Target, the cell fate regulator YmcA from Loigolactobacillus: MAQTHLDQQSQQELARLCHLLQEDDTIKRYQKIARQVKQNAQLAQLQTDLKQAQKAIVNDDYYQKPKAANKARQTADQLQQKLDQHPLTQTYRQALADANDTLEMVTTELQQQVDALIEKGRTDGATKDQSNTNDGPI

Starting design, a 73-residue minibinder: MKSKWKKLLMRIANFFEERIKDKDKKKFKEAIEKLAEALKFIRDFQEELIEEILILNPEEIRESPDKYKKKKK

This is the structural model for those sequences.
């Protein structure tokens, strides 16, 4: 019963965080453009092919196959040029960068808050333990 | 621009700081675990974006590697 009240309050704060994330203009813009990109068969195929070519570069370099690696680089360059010609590409890049900047700000602040709360809990606990220790040895 | 985020994050910090003052270690631990769950959810979403950025603009990663470094944990 006490846990039910605590869970509801903590869940309400986390729901407010999720709601603000879903309502954030930068996140919403990314989601709208990402849906347009995913629904565009040409762009979806170009991204799949580009990812495959990039993996081939890494794999061919690792196995020391310089001719294959250079061919994969030429393929990736050609696919990149086709992606750059599509009108959604620059919009999608900007939406990704802007959304990532928002998430970086939020995660940085949340991590700092978690660290500060953990440290404050340790410091408060240590102070109380030291008070009890004074009664023992003397 | 980011004022709504600052207000919400400050409210969250104050809510969990009150849990420390409550002296109930179980309530404090549960609150920290919920905040860590939210942090993980947002980081997982951010990792999805970074994977797309790596595909679409690999030159950006070479020029700014620290900006796109994976978060530890």
């Amino acid at each position: 019963m006490a846990q039910t009240h605590l869970d509801q309050q903590s869940q309400q704060e986390l729901a407010r965080l999720c709601h603000l994330l879903q309502e954030d203009d930068t996140i919403k813009r990314y989601q709208k453009i990402a849906r347009q990109v995913k629904q565009n068969a040409q762009l979806a195929q170009l991204q799949t092919d580009l990812k495959q070519a990039q993996k081939a570069i890494v794999n061919d370099d690792y196995y020391q196959k310089p001719k294959a690696a250079n061919k994969a680089r030429q393929t990736a360059d050609q696919l990149q040029q086709k992606l750059d010609q599509h009108p959604l590409t620059q919009t999608y890049r900007q939406a990704l960068a802007d959304a990532n900047d928002t998430l970086e700000m939020v995660t940085t602040e949340l991590q700092q808050q978690v660290d500060a709360l953990i440290e404050k809990g340790r410091t408060d606990g240590a102070t109380k333990d030291q008070s009890n220790t004074n009664d023992g040895p003397i | 621009m980011k004022s709504k985020w600052k207000k919400l994050l400050m409210r969250i910090a104050n809510f969990f700081e009150e849990r420390i003052k409550d002296k109930d270690k179980k309530k404090f631990k549960e609150a920290i675990e919920k905040l860590a769950e939210a942090l993980k959810f947002i980081r997982d979403f951010q990792e999805e974006l970074i994977e797309e950025i790596l595909i679409l603009n690999p030159e950006e990663i070479r020029e700014s590697p620290d900006k796109y470094k994976k978060k530890k944990k």

The site is largely helical. The binder's first helix lies against the target around Leu17, Leu20 and Leu117. Its second follows the target's Val114, Leu110, Leu103 and Leu96, ending near Leu83 and Tyr92. Every structure and outcome here is a computer prediction, and no binding has been measured.

## Trial 1

L8Q with K67R scores about level with the starting design, which remains the incumbent. In the binder's first helix, Leu8 touches the target's Arg16, Leu17 and Leu20, while glutamine retains only Leu20. In the tail, arginine preserves Lys67's salt bridge to the target's Asp101.

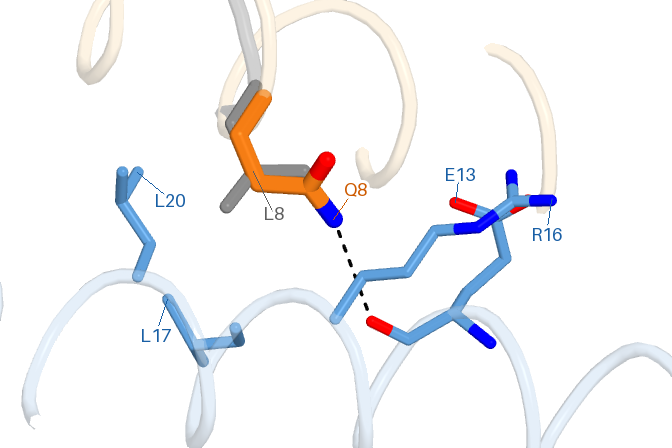
L8Q beside target Glu13, Arg16, Leu17 and Leu20, with the old side chain gray, the new one orange and the target blue. Here and below, any dashes link polar atoms that lie close in one sampled model; the discussion ignores those that don't recur across predictions.

## Trial 2

W5K with I53Y scores far below the incumbent, and the binder cannot be placed reliably. Its Trp5 normally nestles among the target's Leu17, Leu20, Leu21, Met105 and Val106 and hydrogen-bonds to Asp24. Lysine probably cannot replace that broad ring, though tyrosine may also crowd the target's Leu96 and Asn100, where the binder's Ile53 sits.

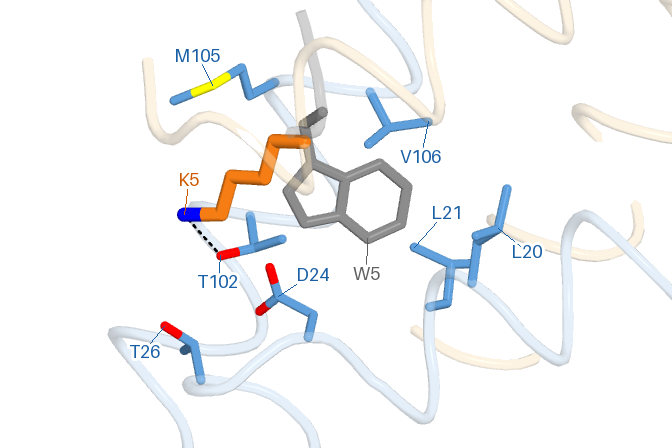
W5K with target Leu20, Leu21, Asp24, Met105 and Val106.

## Trial 3

A13E with F28H scores above the incumbent and replaces it. The binder's Phe28, in the second helix, rests on the target's Leu117. Histidine hydrogen-bonds to that residue's backbone and reaches Lys120 and Gly121, a plausible source of the gain. The binder's Glu13 keeps alanine's contact with the target's Gln113 but comes near the like-charged Glu109, so it may be just a passenger.

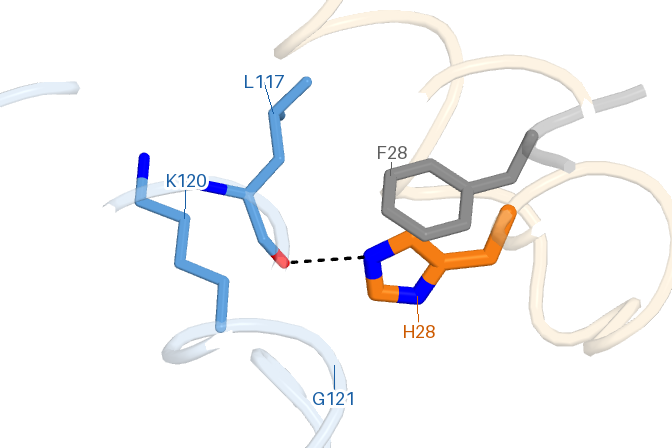
F28H with target Leu117, Lys120 and Gly121.

## Trial 4

R11K with Q46R scores below the incumbent. Lysine gives up the salt bridge from the binder's Arg11 to the target's Glu13, yet stays near the positive Arg16. Midway along the second helix, Gln46 hydrogen-bonds to the target's Asn100 and Glu104, whereas arginine bonds only to Asn100. Either loss could matter.

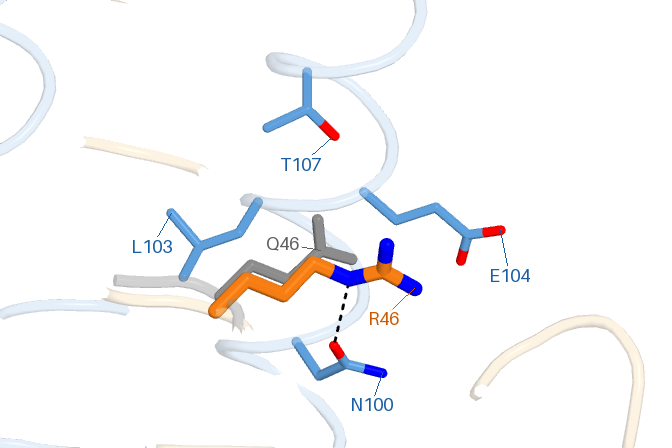
Q46R with target Asn100, Leu103, Glu104 and Thr107.

## Trial 5

With F41R and Q46M, the design scores far below the incumbent and has no dependable placement. Methionine cannot reproduce Gln46's hydrogen bonds to the target's Asn100 and Glu104. The binder's Phe41 only grazes the target's Cys18, but arginine there would bring charge close to a hydrophobic surface.

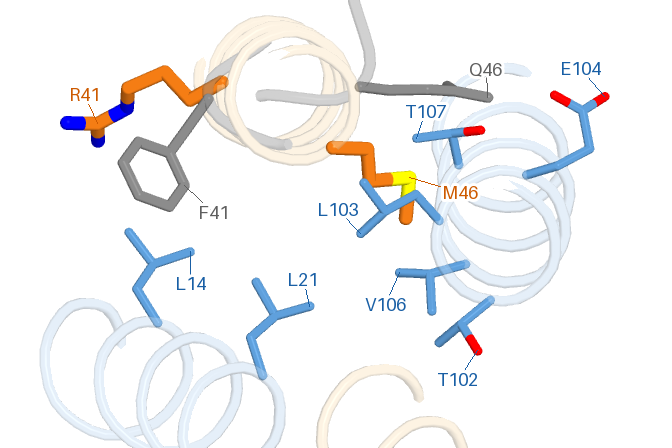
Q46M and F41R overlaid on the earlier pose, with target Leu14, Leu21, Leu103 and Glu104.

## Trial 6

L56E with N57G also scores far below the incumbent, leaving the complex uncertain. Leu56 ends the binder's second helix against the target's Gln47, Leu83 and Tyr92, with backbone hydrogen bonds to Gln80 and Arg93. A carboxylate is probably costly to bury there, and glycine removes the Asn57 side chain beside the target's Arg93.

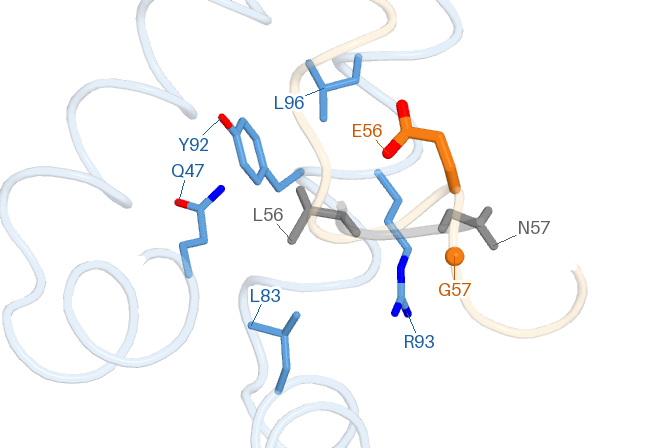
L56E and N57G overlaid on the earlier pose, with target Gln47, Leu83, Tyr92 and Arg93.

## Trial 7

The pair L35G and I55E scores below the incumbent. The binder's Leu35 lies against the target's Gln113 and Val114; glycine makes only glancing contact and may loosen the helix. Ile55 meets the target's Leu50 and Lys51 and makes a backbone hydrogen bond to Gln54, of which glutamate keeps only the Lys51 contact.

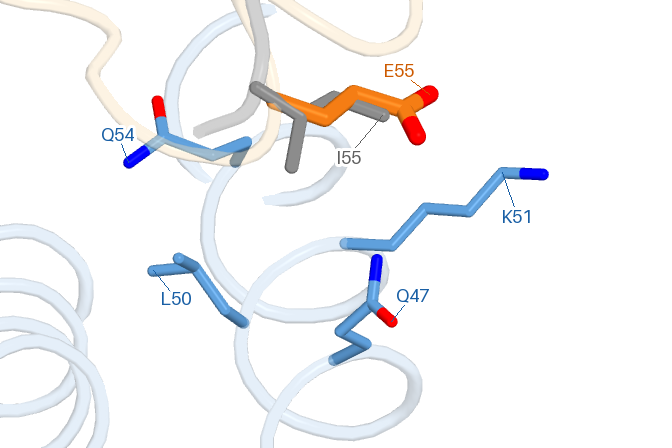
I55E with target Leu50, Lys51 and Gln54.

## Trial 8

L56R with P58S scores far below the incumbent, with no trustworthy binding mode. The binder's Pro58 merely brushes the target's Gln80, although it could help shape the turn. Designs with either charge at binder position 56 have now fared badly, suggesting that the pocket by the target's Leu83 and Tyr92 prefers a hydrophobic occupant.

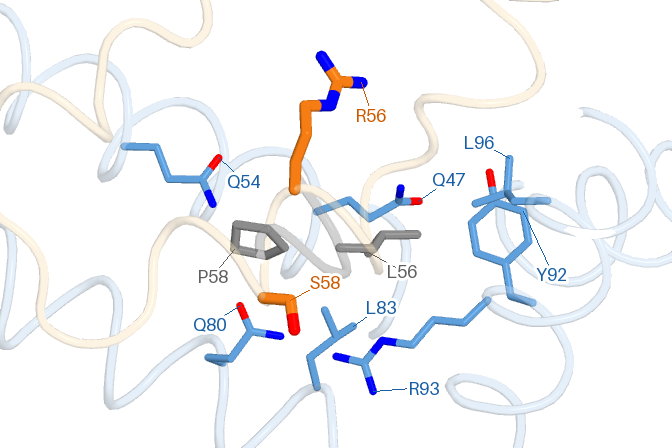
L56R and P58S overlaid on the earlier pose, with target Gln80, Leu83, Tyr92 and Arg93.

## Trial 9

M1L with I32F scores far below the incumbent. The binder's first residue still touches the target's Met105, and Phe32 meets the target's Leu117 and Ile118 just as isoleucine does. These contacts do not explain the drop, though the ring may be too bulky.

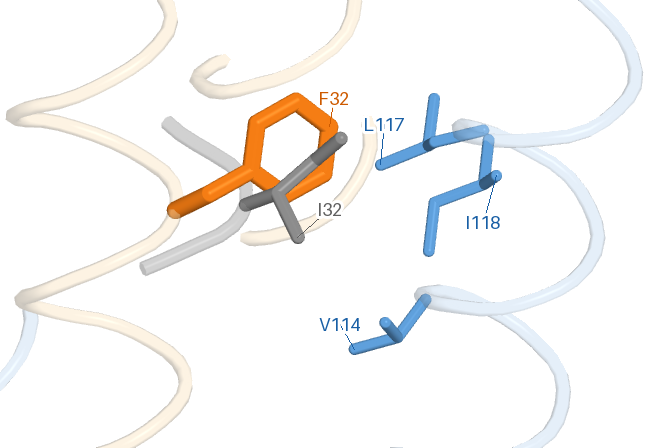
I32F with target Val114, Leu117 and Ile118.

## Trial 10

Combining I12Q and L49W gives a design that scores far below the incumbent and cannot be positioned with confidence. The binder's Leu49 fits among the target's Tyr30, Leu96, Ala99 and Leu103, where tryptophan probably lacks room. Glutamine meanwhile puts a polar group where the binder's Ile12 meets the target's Leu17.

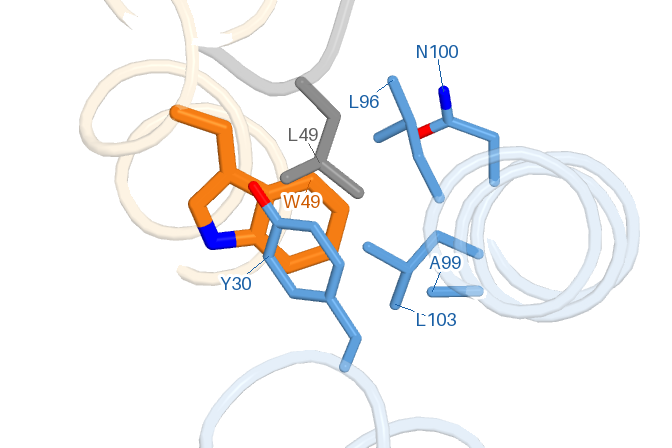
L49W with target Tyr30, Leu96, Ala99 and Leu103.

## Trial 11

E13W with F15L scores above the incumbent and takes its place, carrying His28 forward. In the first helix, Trp13 removes the like-charge pairing with the target's Glu109 and extends from Gln113 across Ala116, Leu117 and Lys120. Leu15 keeps phenylalanine's contacts with the target's Gln9 and Glu13 but loses Ser10. The tryptophan's wider coverage seems the likelier benefit, although neither change is tested alone.

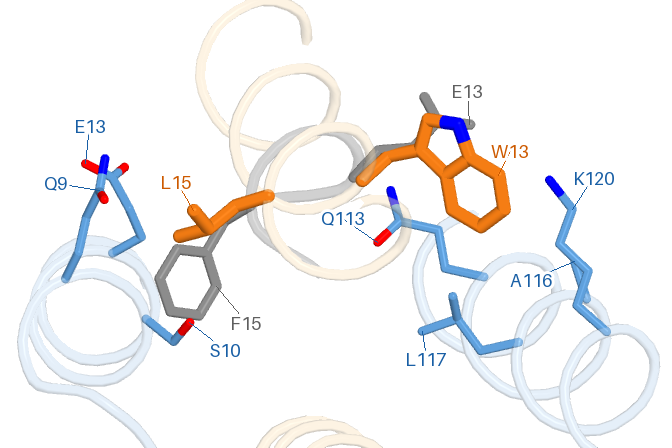
E13W and F15L with target Gln9, Glu13, Gln113, Ala116, Leu117 and Lys120.

## Trial 12

K4I with I53A scores far below the incumbent. The binder's Ile4 touches the target's Leu20 as lysine does. Ala53 keeps the target's Leu96 and gains a backbone hydrogen bond to Tyr92, but loses Asn100. Nearby, the binder's Phe45 and Leu49 lose the target's Tyr30 and Leu96 respectively, suggesting that the second helix seats less well.

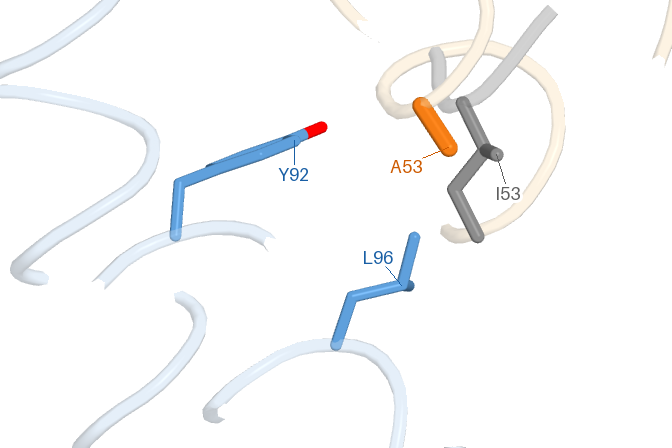
I53A with target Tyr92 and Leu96, the old binder overlaid on the new pose.

## Trial 13

The conservative pair L39I and I42V scores below the incumbent. Along the binder's second helix, Ile39 trades the target's Thr107 for Val114, while the shorter Val42 trades Leu21 for Leu103. Both remain hydrophobic, so shape probably matters here too.

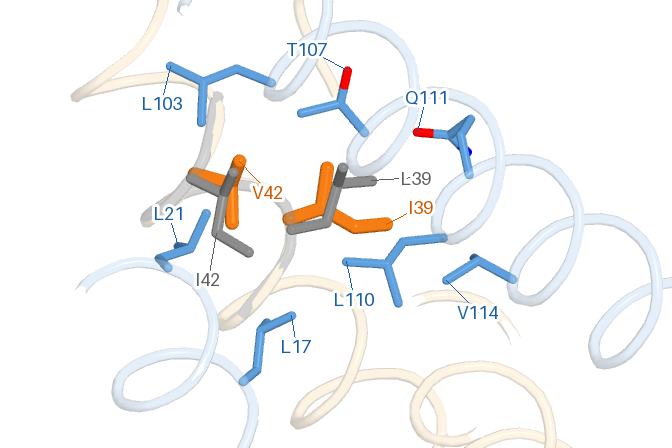
L39I and I42V with target Leu21, Leu103, Thr107 and Val114.

## Trial 14

R43T with K71S scores on a par with the incumbent, which stays. Threonine keeps Arg43's contact with the target's Thr107 but not its hydrogen bond to Gln111, and serine drops the salt bridge from the binder's tail to the target's Glu104. Both polar links appear dispensable.

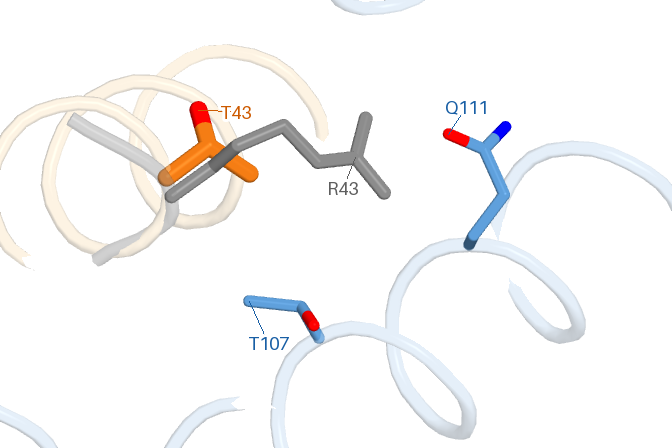
R43T with target Thr107 and Gln111.

## Trial 15

K26M with L49Y scores far below the incumbent, and the binder's position becomes unreliable. Its Lys26 scarcely reaches the target's His5, so suspicion falls on tyrosine. Like tryptophan, it may overfill the space that the binder's Leu49 occupies between the target's Tyr30, Leu96 and Ala99.

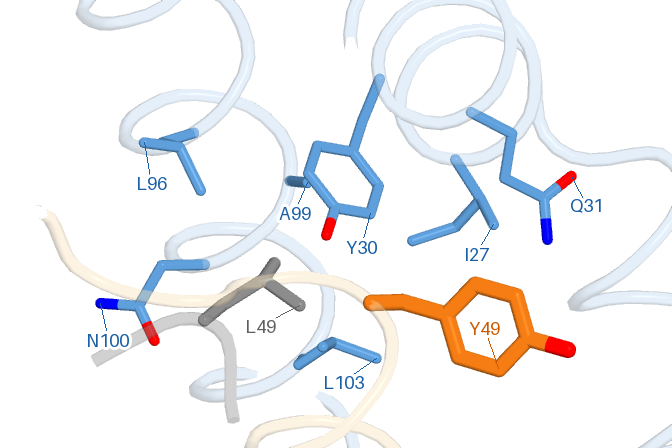
L49Y overlaid on the earlier pose, with target Tyr30, Leu96, Ala99 and Leu103.

## Trial 16

I20D with L39T scores below the incumbent. The binder's Asp20 forms a salt bridge with the target's Lys120, but gives up isoleucine's contact with Leu117 and approaches the negative Asp124. The binder's Thr39, like Ile39 earlier, loses the target's Thr107, perhaps because both lack leucine's reach.

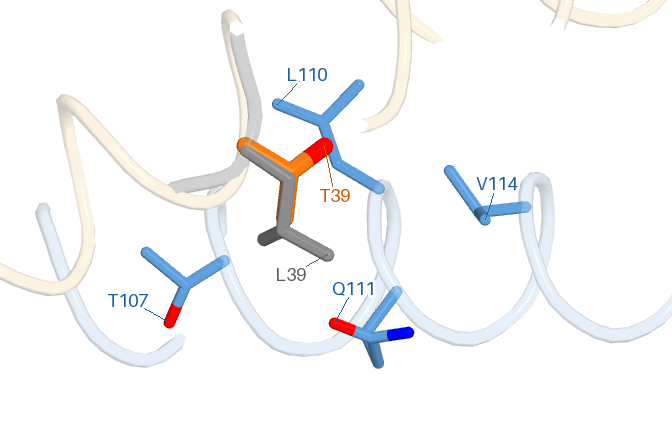
L39T with target Thr107, Leu110, Gln111 and Val114.

## What the target wants

The best design comes from trial 11 and scores far above the start, with a confidently predicted interface. It carries A13W, F15L and F28H, although the contacts His28 makes in trial 3 no longer stand out.

Final design: MKSKWKKLLMRIWNLFEERIKDKDKKKHKEAIEKLAEALKFIRDFQEELIEEILILNPEEIRESPDKYKKKKK

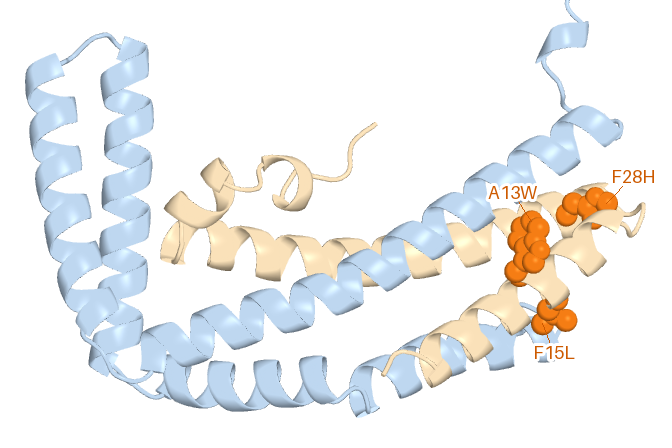
The final complex, target pale blue and binder pale orange, with the changed side chains at positions 13, 15 and 28 as orange spheres.

Because the changes come in pairs, each preference is an inference. On the binder's first helix, the predictions favor broad aromatics: Trp5 by the target's Leu20, Leu21 and Val106, and Trp13 across Ala116 and Leu117. They also favor keeping the binder's Ile12 and Ile20 hydrophobic.

On the second helix, they favor well-fitted aliphatic side chains at Ile32, Leu35, Leu39, Ile42, Leu49, Ile53, Ile55 and Leu56, with Gln46 supplying hydrogen bonds to the target's Asn100 and Glu104. They disfavor aromatics at binder positions 32, 49 and 53, charge at 55 or 56, and trimming 35 or 53. Binder positions 8, 43, 67 and 71 look more forgiving.